Designing a nanobody against a DUF192 domain from Roseibium aggregatum

This site on the DUF192 domain-containing protein of Roseibium aggregatum poses a mixed chemical problem. Much of it is loop, where aromatic side chains and exposed backbone lie among acidic and basic residues, so a binder has to cover greasy surface while accommodating the polar groups beside it. The structures and binding effects described here all come from computation, not measurement.

Target sequence: MAAGGEIPLPTEDLTIATEKGPQQFTVEVAATDEQKAKGLMFRERMALNQGMLFLFQAAGERYFWMKNTPLSLDIIFIDDRGSIISIAEGTTPYSETVIPSQGAAKYVLELLAGTSRRLGIKPGDQVQSSSIK

Starting nanobody: QVQLVETGGGLVQAGGSLRLSCATSGFVSGVMGTGWYRQAPGKERELVASINSLGRLNYADSVKGRFTISRDNAKNTISLEMNSLKPDDTAVYYCNIERLLGRTSENWGQGTQVTVSS

Predicted complex (target, then binder):
Amino acid sequence: MAAGGEIPLPTEDLTIATEKGPQQFTVEVAATDEQKAKGLMFRERMALNQGMLFLFQAAGERYFWMKNTPLSLDIIFIDDRGSIISIAEGTTPYSETVIPSQGAAKYVLELLAGTSRRLGIKPGDQVQSSSIK
Amino acid sequence: QVQLVETGGGLVQAGGSLRLSCATSGFVSGVMGTGWYRQAPGKERELVASINSLGRLNYADSVKGRFTISRDNAKNTISLEMNSLKPDDTAVYYCNIERLLGRTSENWGQGTQVTVSS
């Protein structure tokens, strides 16, 4: 289980409907302020079918960066209807450059960098999971 | 931890006006945007108005022309002037700050009730 006594994040299945068909992931869910602030910081490994889903209380402009984050990620901004708004592809590890959502996002999904291009994930695609309502 | 304190809510007749205010207490860094949201019973919290760090304003369609958000940087407050209020505006109104704390962060006040009677 989690080293250092931290409570593991809950996980859930998530599907993205793409032109190449449904793409399935198992994602950790960051819902509390503390969980979202930590995100994937210090995480050195993640499987290709894994990711992290960030839940916000309301749709709005979101701001992320790669501070203390060794993995390169695709950061996927999702509106309150589950539709992808924008994708910051291949983010730079450790970068403190601000990455805005470029629209009102209620959810943010982080996958390993290159996943969006490899699987044909694009703005407008629908994301479904038990947390995306 | 930053505290957000909303004031100015209350009961008002339809057609009336209210001015909400939100003040921060404590140290706040990494602020990328501020705004007002509202939540009616049984509904999801929704954006009413926001100002980002570059001064860009955003309003919900349902309040455009009736509500005005403003920011006083010297006093670290944001305000929402609400005019031509309708019963559908009845909700708890929350002040919000979006920050870069760690990877991301959002902070909320405790909310102030606005009730618009017909």

Residues are numbered sequentially along each chain, without an antibody scheme. At the start, the binder's CDR3 lies along the target loop from Arg62 to Trp65 and reaches the helix carrying Lys36 and Ala37. Every mutation is in the binder, and each trial is compared with the parent sequence, the best design up to that point.

The first trial sets Glu106 to Tyr, in CDR3, against the parent sequence, and the predicted advantage goes to the parent by a wide margin. The glutamate forms salt bridges with target Lys36 and Arg62, hydrogen bonds to the Gln57 backbone and rests on Phe56. The variant has no reliable pose, but a neutral ring plausibly makes a poor replacement for an acid between two bases.

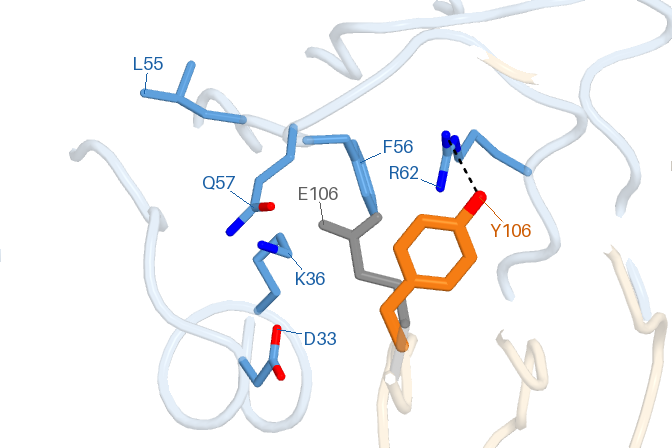
Binder Glu106 to Tyr near target Lys36, Phe56 and Arg62, with the old side chain gray, the new one orange and target residues blue. Each close-up shows one of several predicted models, with close polar atoms joined by dashes; the text counts only contacts that most of the models share.

With Thr104 to Pro in place in CDR3, predicted binding is much weaker. The threonine sits against target Lys36, Phe54 and Phe64 and hydrogen bonds to the Tyr63 backbone. Proline has no hydroxyl and restricts the loop's shape. Either could matter, though the modelled placement is too uncertain to say.

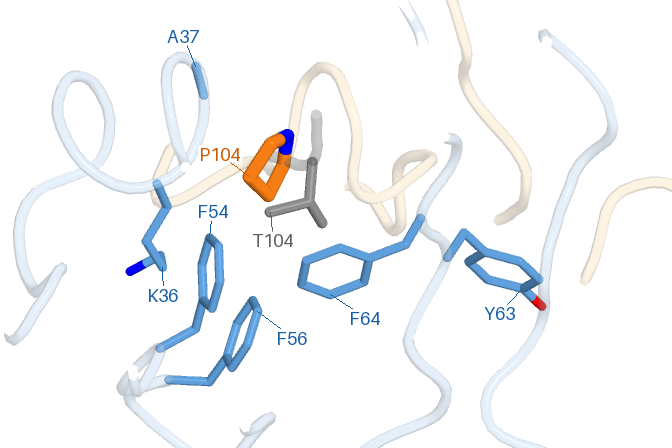
Thr104 to Pro, laid onto the parent's pose, near target Lys36, Tyr63 and Phe64.

Next comes Arg103 to Ile, also in CDR3, and this variant is predicted to bind more weakly than its parent. The arginine pairs its backbone with those of target Ala37 and Trp65, lies against Met41 and Thr69, makes a further hydrogen bond to the Trp65 backbone and forms a salt bridge with Glu110. Isoleucine, which yields no dependable pose, presumably lacks the reach and charge for this job.

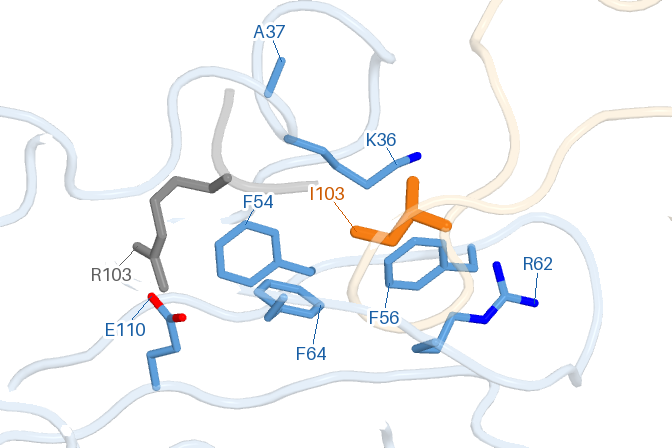
Arg103 to Ile, laid onto the parent's pose, near target Ala37, Phe64 and Glu110.

Predicted binding after Arg103 to Pro is weaker, again with no settled pose. Proline gives up the salt bridge to target Glu110 and the backbone NH as well. Since isoleucine keeps that NH and also loses ground, the arginine side chain itself appears to count.

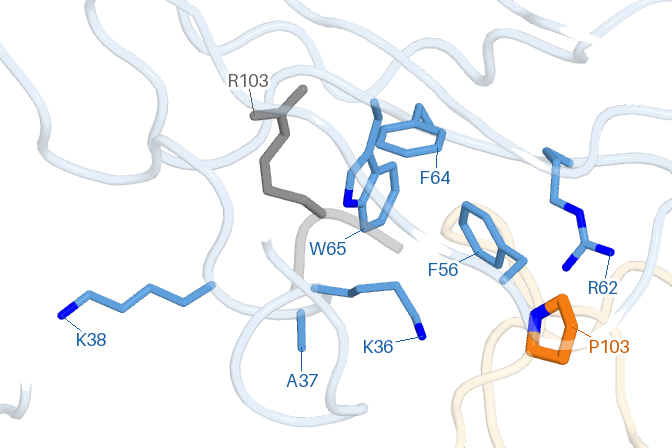
Arg103 to Pro, laid onto the parent's pose, near target Ala37, Phe64 and Trp65.

If the binder is given Ser53 to Phe in CDR2, it is expected to bind the target better. The serine has no consistent contact, whereas phenylalanine lies against target Tyr63. Covering more of that aromatic ring likely outweighs the accompanying loss of packing between binder Glu106 and target Lys36. Phe53 is carried forward.

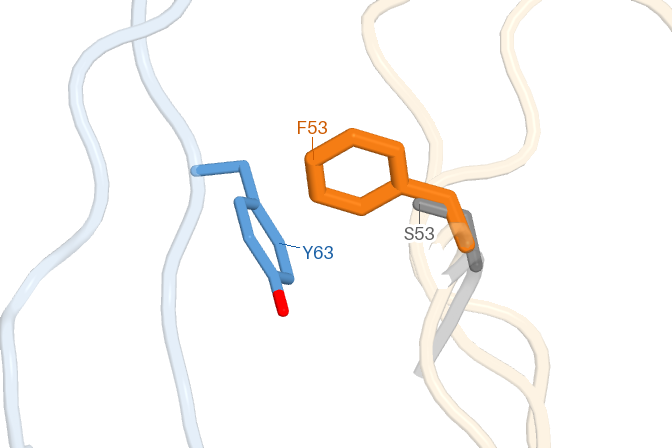
Ser53 to Phe beside target Tyr63.

Were the binder to take on Glu98 to Asp and Leu101 to Asp together in CDR3, the predicted result would be a large loss of binding. Binder Glu98 has a salt bridge with target Arg62, while Leu101 only grazes target Ala37. The pair shortens one acid and adds another, and without a trustworthy pose or separate variants neither can be singled out.

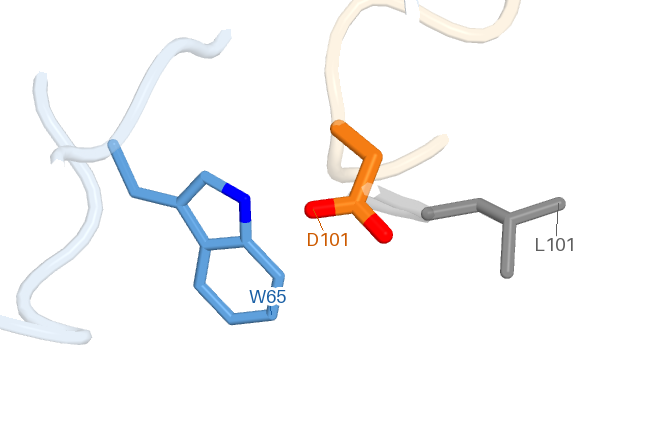
Leu101 to Asp near target Trp65.

Comparing Glu106 to Asn with the parent sequence, the predictions strongly favor the parent. The glutamate here lies close to the like charge of target Asp33 but still bridges Lys36 and Arg62. Asparagine would remove both the repulsion and the salt bridges. It finds no clear pose, suggesting that polarity alone is not enough.

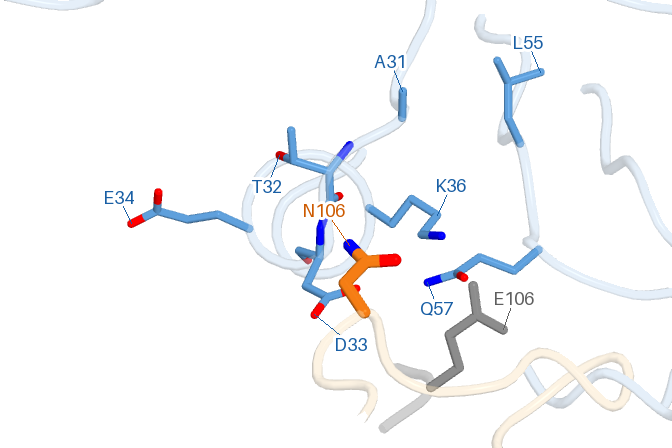
Glu106 to Asn, laid onto the parent's pose, near target Asp33, Lys36 and Gln57.

With Leu100 to Ala and Thr104 to Arg in CDR3, modelled binding is far weaker and the pose is uncertain. The binder's leucine nestles among target Tyr63, Phe64, Trp65 and Val98, a hydrophobic patch that alanine could hardly cover. Arginine, in turn, would bring bulk and positive charge to the threonine's spot beside target Lys36. Either or both may be responsible.

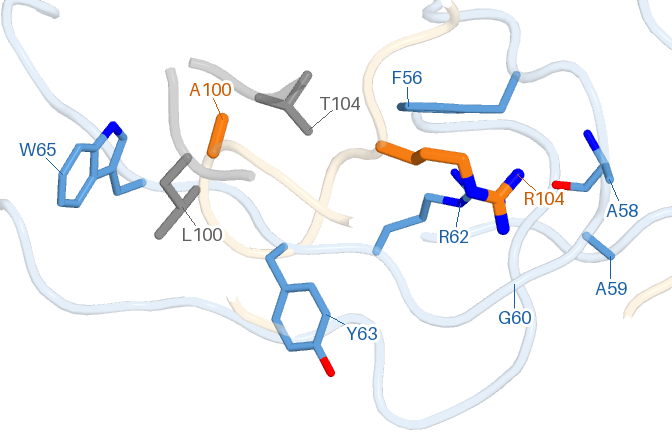
Thr104 to Arg and Leu100 to Ala, laid onto the parent's pose, near target Phe56, Arg62, Tyr63 and Trp65.

A CDR3 variant with Gly102 to Leu and Glu106 to Met is predicted to bind much more weakly than the parent, and cannot be placed with confidence. The glycine's backbone hydrogen bonds to target Trp65, an approach that a side chain might obstruct. However, methionine also removes the charge at binder position 106, which could be enough to explain the result.

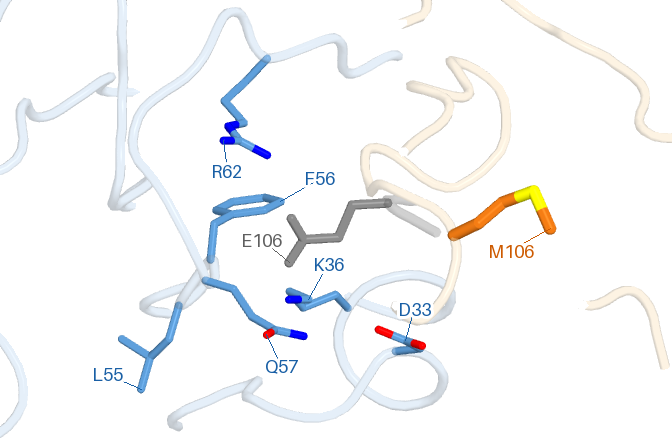
Glu106 to Met, laid onto the parent's pose, near target Lys36, Phe56 and Arg62.

Computed binding after Asn52 to Trp in CDR2 is much weaker. The asparagine only brushes target Tyr63, so its lost contact explains little. There may be no room for an indole here, although the variant gives no firm pose to check.

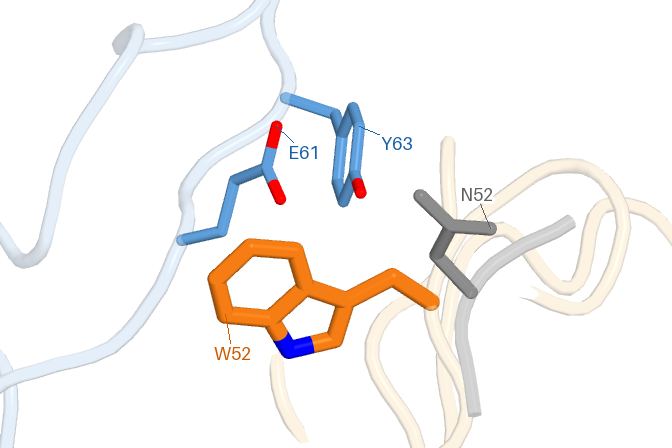
Asn52 to Trp near target Glu61 and Tyr63.

Given Glu98 to Gln in CDR3, the binder will likely bind the target much better, according to the prediction. It trades the salt bridge with target Arg62 for a hydrogen bond to the Glu61 backbone and packing on Tyr63. Elsewhere, binder Thr104 leaves target Phe54 and Phe56, and binder Glu106 no longer sits near target Asp33. The amide can donate a hydrogen bond where a carboxylate cannot, and may be easier to bury near the acidic Glu61. Gln98 joins Phe53 in the parent sequence.

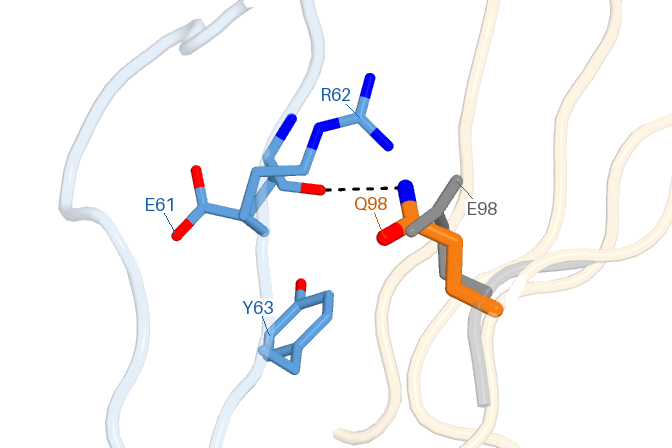
Glu98 to Gln beside target Glu61, Arg62 and Tyr63.

Were Arg99 to Thr and Thr104 to Ile both made in CDR3, a large loss of binding would be expected. Neither residue at binder position 99 touches the target consistently. Ile104 keeps contact with target Lys36 and Phe64, adds Phe56 and pairs its backbone with Ala37, but loses the hydrogen bond to the Tyr63 backbone. Binder Arg103 also loses its backbone pairing with target Trp65. Extra packing seems a poor trade for these bonds, though an indirect effect of position 99 remains possible.

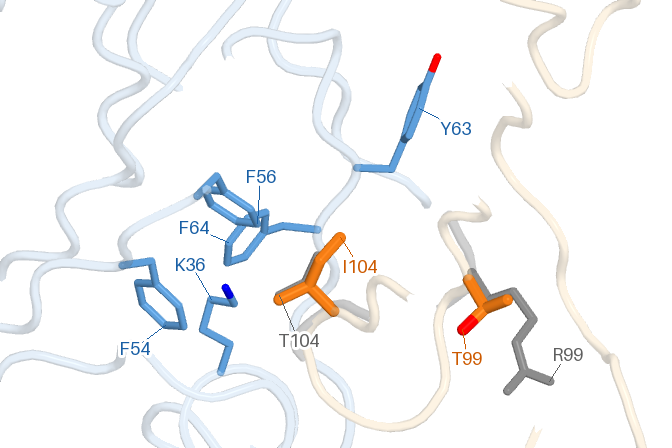
Thr104 to Ile and Arg99 to Thr, with target Lys36, Phe56, Tyr63 and Phe64.

For Met32 to Pro in CDR1, the predicted advantage lies with the parent sequence. Methionine spans target Tyr63 and Val98, while proline reaches only Tyr63. The longer, flexible side chain probably covers this hydrophobic edge better.

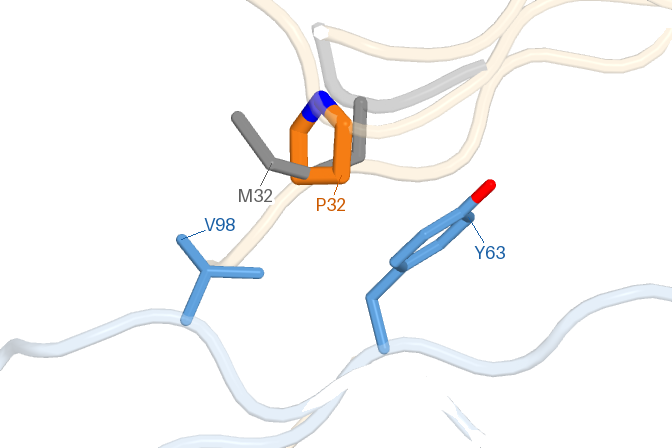
Met32 to Pro near target Tyr63 and Val98.

With Gly30 to Arg and Gly33 to Leu in CDR1, predicted binding is stronger. The glycines make almost no contact, whereas Arg30 lies on target Trp65 and Leu33 against target Glu61. Binder Trp108 gains packing on target Gln57 and Ala58, while binder Gln98 loses its packing on Tyr63. A broader footprint is a plausible cause, but the credit cannot be divided. Both mutations are kept.

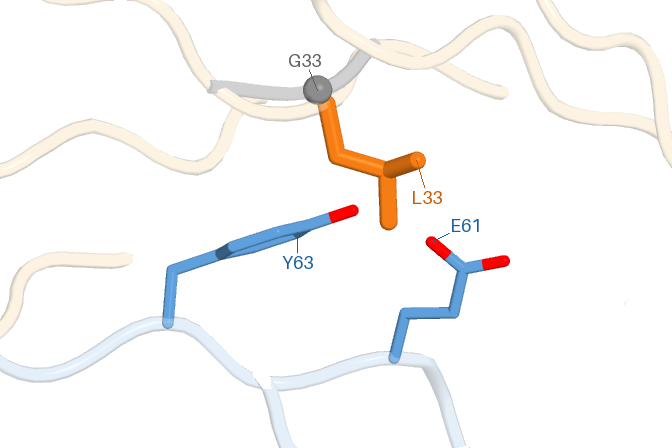
Gly33 to Leu beside target Glu61 and Tyr63.

Tried again on this updated parent, Glu106 to Tyr gives a variant predicted to bind far more weakly. The glutamate's one contact is now its salt bridge to target Arg62. Tyrosine packs against target Lys36, Phe56 and Arg62 and hydrogen bonds to Arg62 and the Ala58 backbone. That these additions do not compensate points again to the value of the charge.

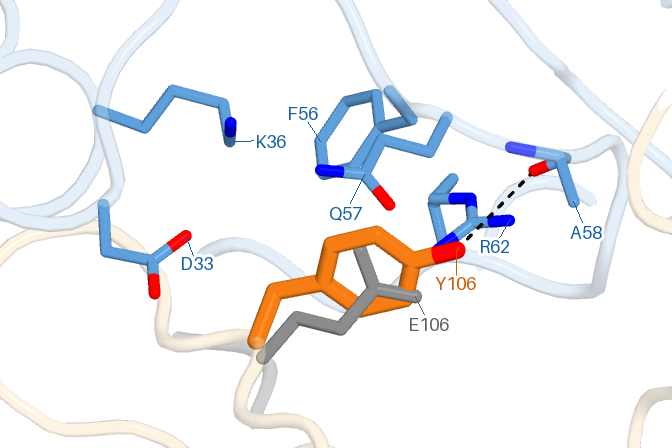
Glu106 to Tyr among target Lys36, Phe56, Ala58 and Arg62.

The best design combines Gly30 to Arg, Gly33 to Leu, Ser53 to Phe and Glu98 to Gln. It has a confidently modelled interface and is predicted to bind far better than the starting nanobody.

Final sequence: QVQLVETGGGLVQAGGSLRLSCATSGFVSRVMLTGWYRQAPGKERELVASINFLGRLNYADSVKGRFTISRDNAKNTISLEMNSLKPDDTAVYYCNIQRLLGRTSENWGQGTQVTVSS

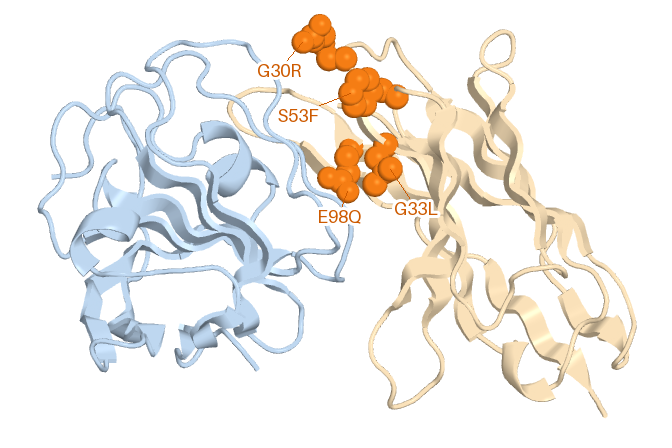
The whole final complex, with the target pale blue, the binder pale orange and the side chains that differ from the start as orange spheres.

The predictions favor a CDR3 that matches this target's charges and backbone: Arg103 reaching target Glu110, an acid at binder position 106 facing target Arg62, the small hydroxyl side chain of Thr104 at the target's Tyr63 backbone, and a neutral amide at binder position 98 for the Glu61 backbone. Binder Leu100 and Gly102 hold the target's Trp65 region, though neither is tested alone. Around this core, the predictions favor hydrophobic cover of target Tyr63 by binder Met32 and Phe53, with Arg30 and Leu33 as a pair widening the contact. The framework's contacts, from Tyr37, Arg45 and Trp108 to target Gln57 and Ala58 and from Glu44 to target Lys106, remain untested. The changes to avoid are neutralizing binder position 106, replacing Arg103, putting tryptophan at 52, and placing proline at 32, 103 or 104.